Scientist: The target is the flagellar protein FliT from Paenibacillus.

Target sequence: MELIENLFQQLINKSEDLLRIFKTPPLPEDFNEVDHLFASRDELLEQLEQHLQRTAEVKQFTHIYNAWQTIELELRTIVQNTMQELDLKVKAAKNLHSQAQTNSNKYDSYLKQMPYGAFLDKKR

Starting minibinder: MSKEEKREKARKELKAAAEAEVEAVDAIEEDEDPLAKKLKKFPKRYLLASWVIELIGPLLEDEFDDN

Predicted structure:
């Protein structure tokens, strides 16, 4: 079925575009392109969910799903690294104001929810 | 529980988890530092869609089937 495969291919393309933007610093001053890419990705994800629910033989799409997931894991790594940077900046600022009350571990919970294997360089 | 009911339960749970993650990002206090504001936007925008992303794998594995 070409529709679901086409949706996966479009997801791959949008995710690669996002990766390219964030791998090529500096980040754009205007986030309009990023916002458009995410909005397109959101729509593709909703369509994919709906069609997969209605499709009886979904295992045939495992290969292209895995290809998309490889790219998605890199995006997830960028998200986790960004959250870690923000957490470090907040902790540095709070050394002047408040104690370890921010040890609520909210940020640690986010890091633990992401697959740790996505951070590991396979060369190591 | 029917296949549709299992799927809707998973959808609600994943959506609630994603909303909690967004709230945690919003709780990261930042000064008016432009770099911090820019850095915050990407994780937040990504997390808003994460609940749907987490549904795709189970749908491919037919995890909601009552075998």
């Amino acid at each position: 079925m070409e529709l679901i495969e086409n949706l996966f291919q479009q997801l791959i393309n949008k995710s690669e575009d996002l990766l390219r933007i964030f791998k090529t610093p500096p980040l754009p001053e205007d986030f309009n392109e990023v916002d458009h890419l995410f909005a397109s990705r959101d729509e593709l994800l909703e369509q994919l969910e709906q069609h997969l629910q209605r499709t009886a033989e979904v295992k045939q799409f495992t290969h292209i799903y895995n290809a998309w997931q490889t790219i998605e894991l890199e995006l997830r790594t960028i998200v986790q690294n960004t959250m870690q940077e923000l957490d470090l900046k907040v902790k540095a600022a709070k050394n002047l104001h408040s104690q370890a009350q921010t040890n609520s571990n909210k940020y640690d919970s986010y890091l633990k929810q992401m697959p740790y294997g996505a951070f590991l360089d396979k060369k190591r | 529980m029917s296949k549709e009911e299992k799927r809707e339960k998973a959808r609600k749970e994943l959506k609630a988890a994603a909303e909690a993650e967004v709230e945690a990002v919003d709780a990261i206090e930042e000064d008016e530092d432009p770099l911090a504001k820019k850095l915050k936007k990407f994780p937040k925008r990504y997390l808003l869609a994460s609940w749907v992303i987490e549904l795709i794998g189970p749908l491919l594995e037919d995890e909601f089937d009552d075998n």

Colleague: Every structure and effect here is predicted, and none comes from a binding measurement.

Scientist: I'm deciding whether to order the binder's E23Y/E54H variant. Would it bind better or worse than the starting design?

Colleague: Worse, by prediction. Neither glutamate has a steady target contact, and the variant has no reliable docked position, so contacts can't explain the drop. The starting design remains the current lead.

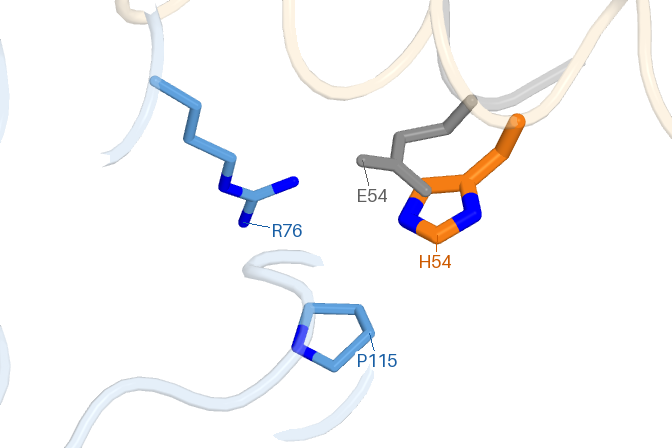
E54H near the target's Arg76 and Pro115, with the old side chain gray, the new one orange and target residues blue. Each close-up shows one of several predicted models, with close polar atoms joined by dashes; the text counts only contacts that most of the models share.

Scientist: What is the expected outcome of L35V?

Colleague: Binding is predicted to weaken. The binder's Leu35 only grazes the target's Lys89, and the variant can't be placed with confidence. Valine suits helices less well than leucine, which might unsettle the binder's second helix.

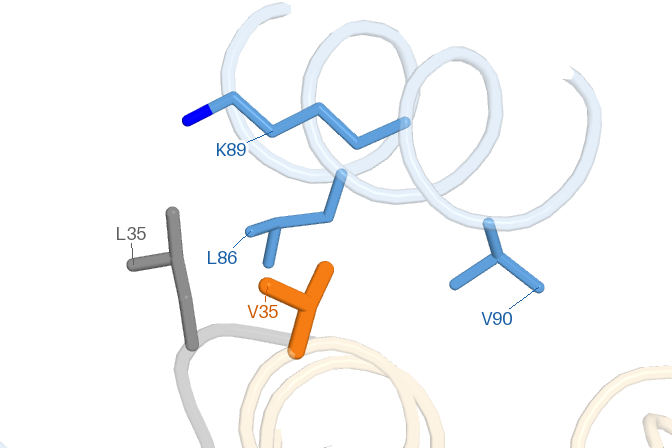
L35V near the target's Leu86, Lys89 and Val90.

Scientist: Could K38F/P43I/L48P/L60M boost affinity?

Colleague: Yes, it's predicted to, and this becomes the current lead, in a shifted pose. The binder's Phe38 trades lysine's hydrogen bond to the backbone of target Pro28 for packing against Leu27 and Pro28, keeping Phe31. Ile43 adds the target's Val79 to Thr82 and Met83. Met60 adds the target's Phe8 and Phe61 to Leu52, Val58 and Tyr65. Position 48 has no steady contact either way. Fuller coverage of hydrophobic patches plausibly helps, though no single mutation can take the credit.

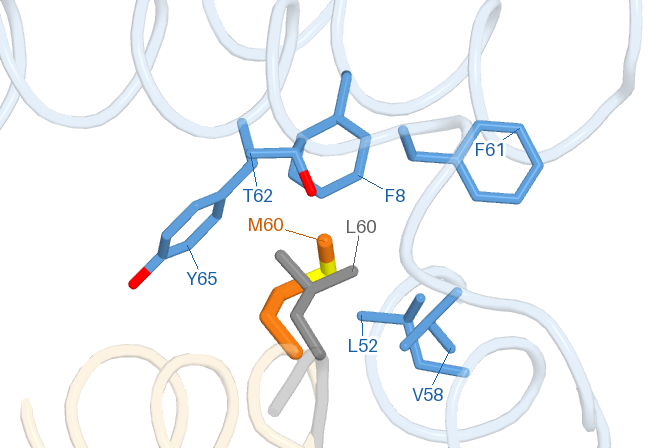
L60M among the target's Phe8, Leu52, Val58, Phe61 and Tyr65.

Scientist: Would R11L/L39V bind better or worse than the current lead?

Colleague: Worse, according to the predictions. Leucine can't keep the salt bridge from the binder's Arg11 to the target's Glu49, although binder Arg7 picks one up. Val39 touches the target's Phe22 and Thr82, as leucine does. Binder Val52 and Leu55 also lose Glu49, so weaker anchoring there may be the cost.

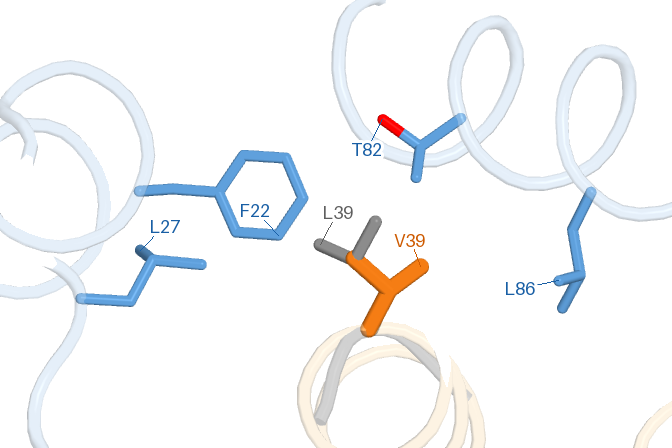
L39V near the target's Phe22, Leu27, Thr82 and Leu86.

Scientist: What should I expect from R45A/I53V/E54G/L59E?

Colleague: Diminished binding is the predicted result. The binder loses Arg45's salt bridges to target Asp35 and Asp42, and Glu54's to target Arg76. Val53 keeps the target's Trp68 but no longer reaches Leu45 or Glu72, while Glu59 puts negative charge beside the target's Glu49. Any of these could contribute.

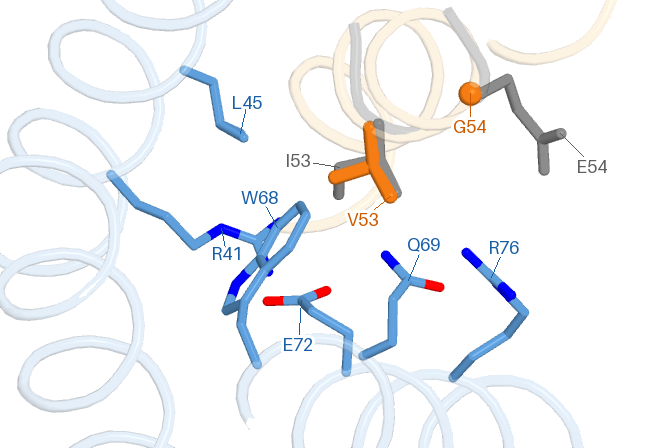
I53V and E54G near the target's Leu45, Trp68, Glu72 and Arg76.

Scientist: Could L35N/A49S strengthen binding?

Colleague: Yes, it's expected to, and the pair joins the current lead. The binder's Ala49 barely reaches the target, whereas Ser49 hydrogen-bonds to its Arg41 and Asp42. A small hydroxyl seems well suited to that charged spot. Asn35 also rests against the target's Leu27, which leucine only brushes, so this trial can't divide the credit.

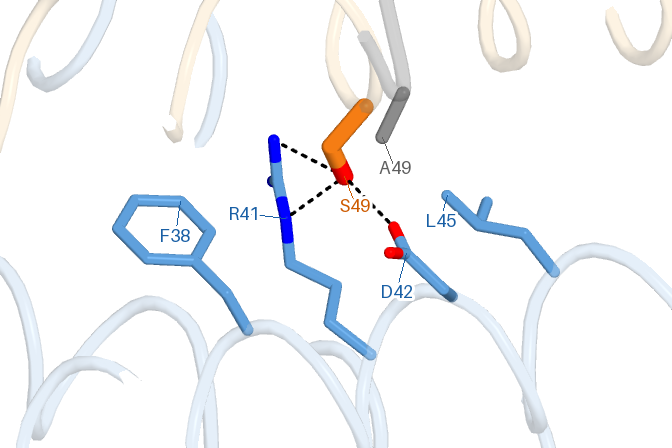
A49S near the target's Phe38, Arg41, Asp42 and Leu45.

Scientist: If I order G57K, do I get better or worse binding?

Colleague: Better, as modelled, so it's carried forward. Its own contacts don't explain that: the binder's Gly57 skims the target's Tyr65, while Lys57 lies near the like-charged target Arg76. Replacing glycine may steady the helix, and binder Glu61 now packs against and hydrogen-bonds to Tyr65.

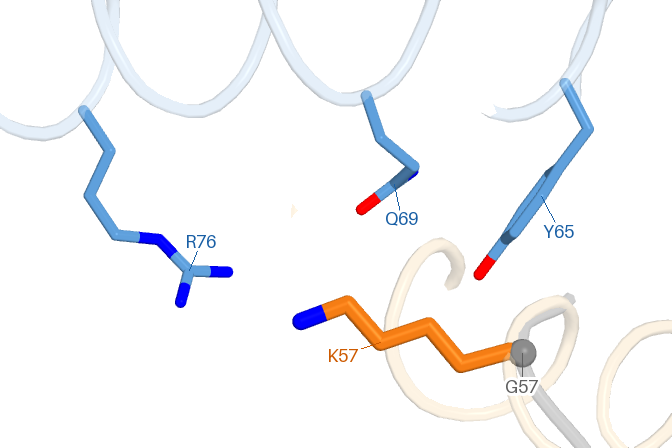
G57K near the target's Tyr65, Gln69 and Arg76.

Scientist: What is the expected effect of R11K/M60F?

Colleague: A large loss of binding is predicted. The binder's Lys11 stays positive but loses arginine's salt bridge to target Glu49. Phe60 keeps methionine's partners and adds the target's Thr62, yet a rigid ring may fit that pocket less comfortably than a flexible chain. Either mutation could be responsible.

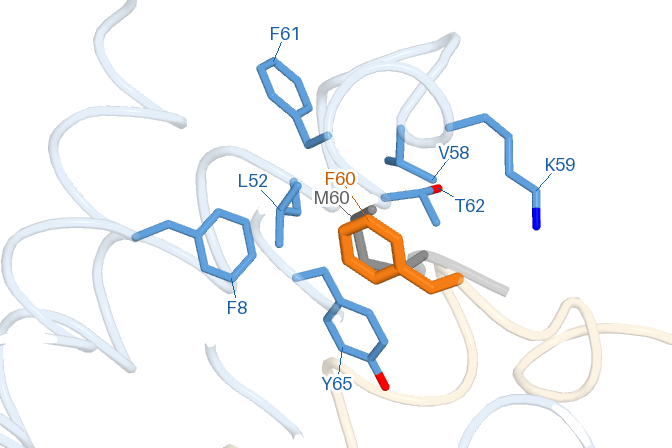
M60F among the target's Phe8, Leu52, Val58, Phe61, Thr62 and Tyr65.

Scientist: Could L59E alone raise affinity?

Colleague: No, it's predicted to lower it sharply. The binder's Glu59 still lies against the target's Leu52 and Gln53, but puts a charge where leucine offers a nonpolar surface. Target Glu49 is nearby too, and its salt bridge with binder Arg7 disappears. Both trials with this glutamate suggest acid is unwelcome here.

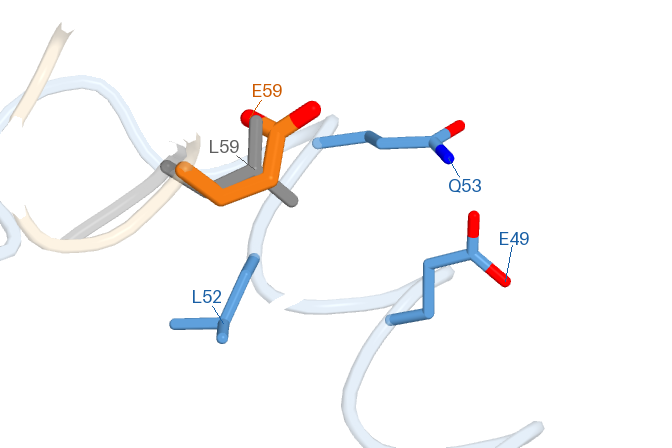
L59E near the target's Glu49, Leu52 and Gln53.

Scientist: How would D31N/R45S/E54T/E61T compare with the current lead?

Colleague: Its predicted binding is worse. The binder's Ser45 still touches the target's Phe31 and Phe38 but gives up the salt bridges to Asp35 and Asp42. Thr54 loses target Arg76, Thr61 loses target Tyr65, and Asn31 drops a faint contact with target Lys89. Shedding these polar links probably adds up.

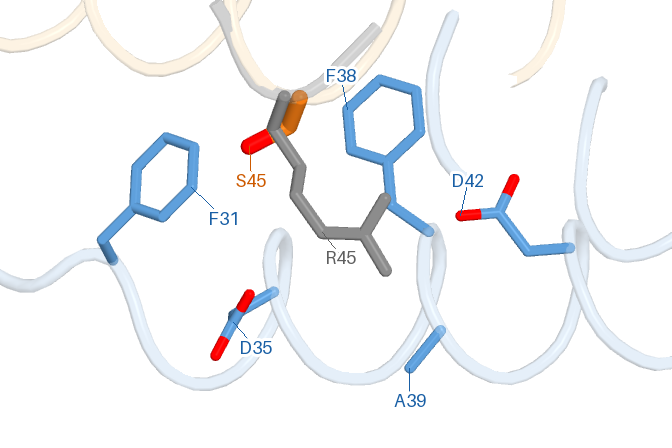
R45S near the target's Phe31, Asp35, Phe38 and Asp42.

Scientist: What is the likely outcome of S49A?

Colleague: The predicted outcome is weaker binding. The binder's Ala49 still touches target Asp42, but without a hydroxyl it loses serine's hydrogen bonds to that residue and Arg41. Binder Ser50 also lets go of Arg41. This lone reversal supports a real contribution from Ser49.

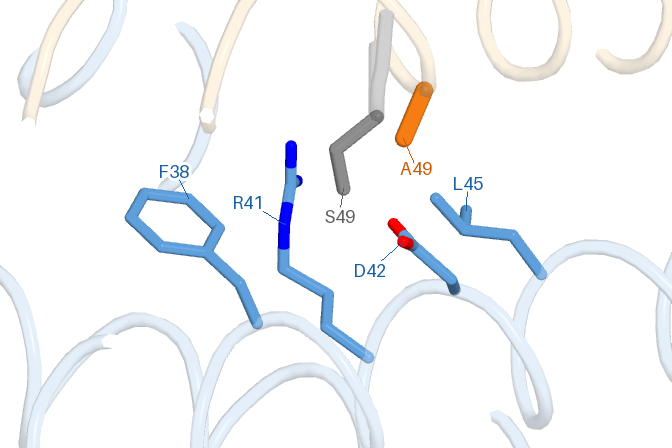
S49A near the target's Phe38, Arg41, Asp42 and Leu45.

Scientist: Could R45H/E61Q improve binding?

Colleague: No, it's expected to reduce it. The binder's His45 keeps the target's Phe31 and Phe38 and hydrogen-bonds to Asp35. Being shorter and mostly neutral, it seems a poor substitute for an arginine bridging Asp35 and Asp42. Gln61 also loses glutamate's hold on target Tyr65, so the blame may be shared.

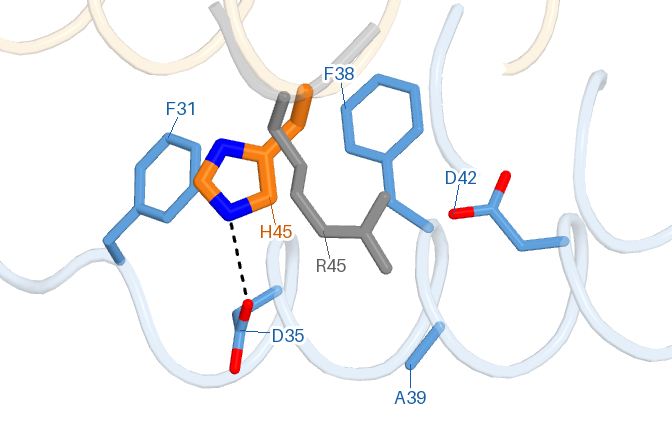
R45H near the target's Phe31, Asp35, Phe38 and Asp42.

Scientist: I'm weighing an order of R11M/F42H. Better or worse?

Colleague: Far worse, by prediction. The binder's Phe42 sits in a hydrophobic pocket formed by the target's Leu18, Phe22, Phe31, Val34, Phe38, Leu75 and Val79. Smaller, more polar histidine keeps only Phe22, Val34 and Phe38. Met11 also forfeits the salt bridge to target Glu49, so both sites may suffer.

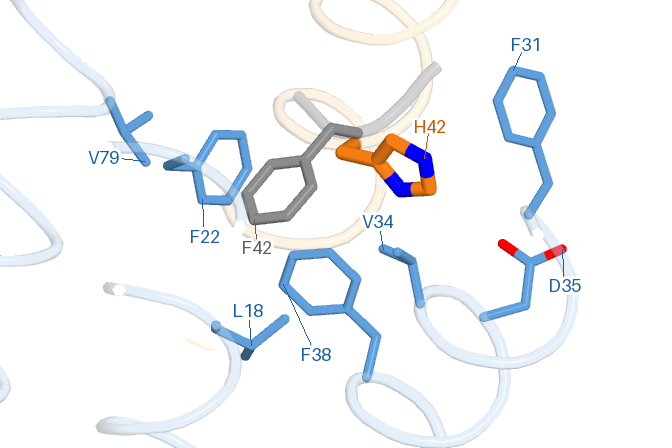
F42H among the target's Leu18, Phe22, Phe31, Val34, Phe38 and Val79.

Scientist: What is expected for V25I/E29D/I43T/L55E?

Colleague: Much weaker binding is predicted. The binder's Glu55 replaces leucine packing against target Glu49 with a like charge, and binder Arg7 and Arg11 both lose their salt bridges there. Thr43 brings polarity to a largely hydrophobic patch and loses target Thr82. Ile25's firmer contact with target Met83 evidently doesn't compensate, while Asp29 merely loses a glancing touch on target Val90.

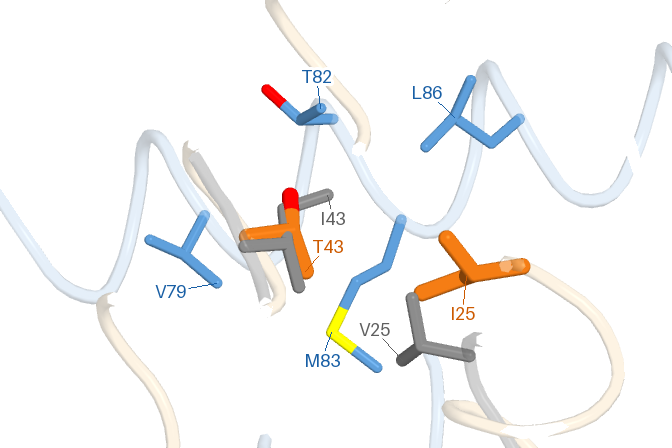
I43T and V25I near the target's Val79, Thr82, Met83 and Leu86.

Scientist: Could E29P/R45P tighten binding?

Colleague: No, a steep drop is predicted. Pro29, in the binder's loop, settles against target Val90. But Pro45 loses arginine's salt bridges and its contact with target Phe31, keeping only Phe38. Proline may also distort the helix, which would fit binder Asn35 and Leu39 losing target Leu27.

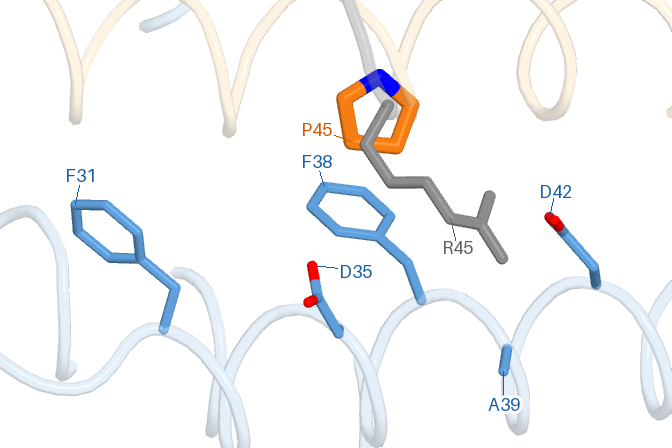
R45P near the target's Phe31, Asp35, Phe38 and Asp42.

Scientist: Would R11K/R45N bind better or worse than the current lead?

Colleague: Worse, as computed. The binder's Lys11 makes no steady contact, and Asn45 keeps the target's Phe31 and Phe38 without bridging Asp35 or Asp42. At these positions, arginine's reach and broad charged tip seem hard to replace.

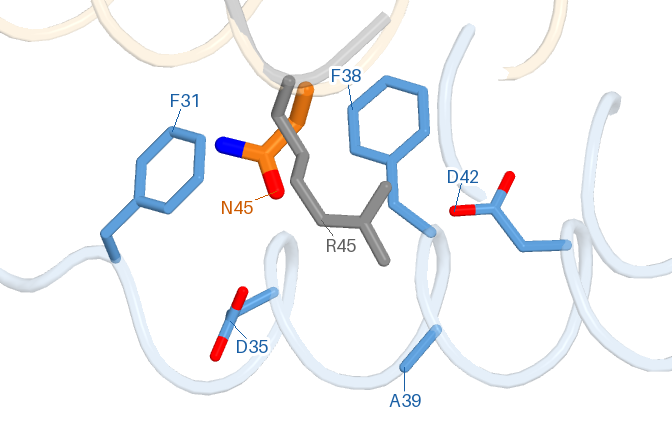
R45N near the target's Phe31, Asp35, Phe38 and Asp42.

Scientist: What outcome do you expect from K41A/D66Q?

Colleague: Binding is predicted to improve, making this the current lead. The binder's Ala41 touches target Phe31 just as lysine does. Gln66, in the binder's tail, brushes the target's Ala56 and Val58, where aspartate has no steady contact. Removing charges near nonpolar surfaces might help, but the contacts explain little.

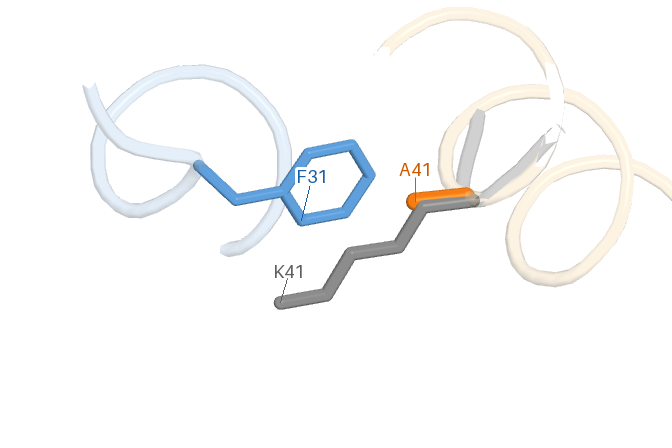
K41A beside the target's Phe31.

Scientist: Could R7M/I28H/L39Y/I43W boost affinity?

Colleague: No, it's predicted to fall greatly, and the pose shifts. The binder's Met7 loses the salt bridge to target Glu49, and His28 moves from target Leu86 to Tyr107 and Leu111. Tyr39 leaves the target's Phe22, Leu27 and Thr82 for Met83 and Asp87. Trp43 keeps Met83 but swaps Val79 and Thr82 for Leu111. The bulky rings may push the binder out of place, since its Phe42 also loses target Leu18 and Leu75.

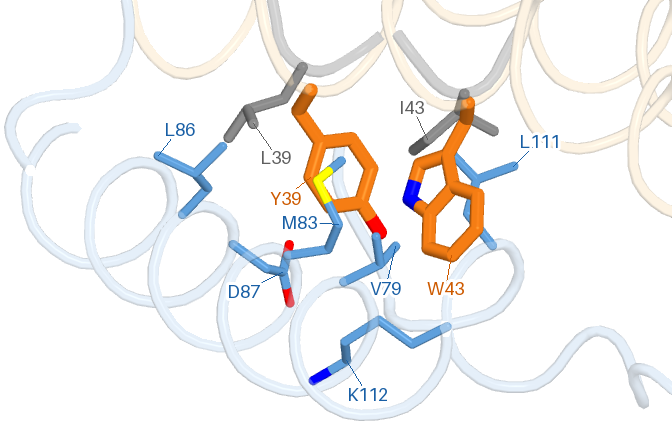
L39Y and I43W near the target's Val79, Met83, Asp87 and Leu111, with the old binder laid onto the new pose.

Scientist: Which design is best overall?

Colleague: The one carrying L35N/K38F/K41A/P43I/L48P/A49S/G57K/L60M/D66Q. It's predicted to bind far better than the start, with a confidently modelled interface.

Final sequence: MSKEEKREKARKELKAAAEAEVEAVDAIEEDEDPNAKFLKAFIKRYLPSSWVIELIKPLMEDEFDQN

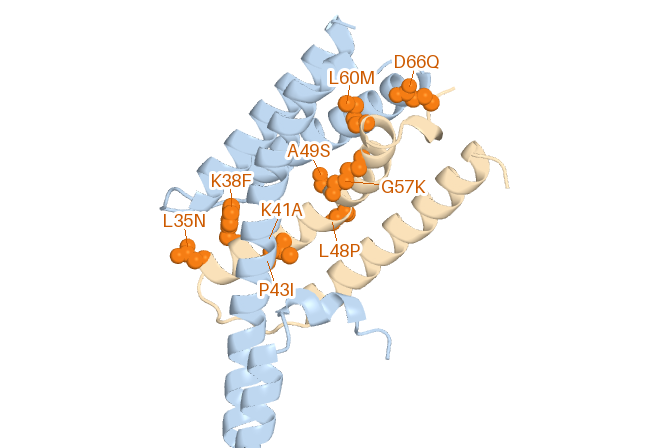
The whole final complex, with the target pale blue, the binder pale orange and side chains that differ from the start as orange spheres.

Scientist: So what does this target want from a binder?

Colleague: The predictions favor a long helix with hydrophobic anchors at both ends and a polar middle. At one end, binder Phe42 fills the pocket around target Phe22, flanked by Phe38, Tyr46 and the medium-sized aliphatic Leu39 and Ile43. At the other, binder Ile53, Ile56, Leu59 and flexible Met60 cover the surface around target Leu45, Leu52, Tyr65 and Trp68.

Between them, the favored binder residues are Arg45 for target Asp35 and Asp42, and Ser49 for target Arg41 and Asp42. Binder Arg7 and Arg11 pair with target Glu49, Glu54 with Arg76, and Glu61 with Tyr65. Lysine beats glycine at binder position 57, possibly by steadying the helix.

The predictions disfavor acids near target Glu49, at binder position 59 and probably 55. They also argue against replacing Arg11 or Arg45, making positions 42 or 43 polar, and putting large rings at 39, 43 or 60, though those lessons come from combined mutations and are less certain.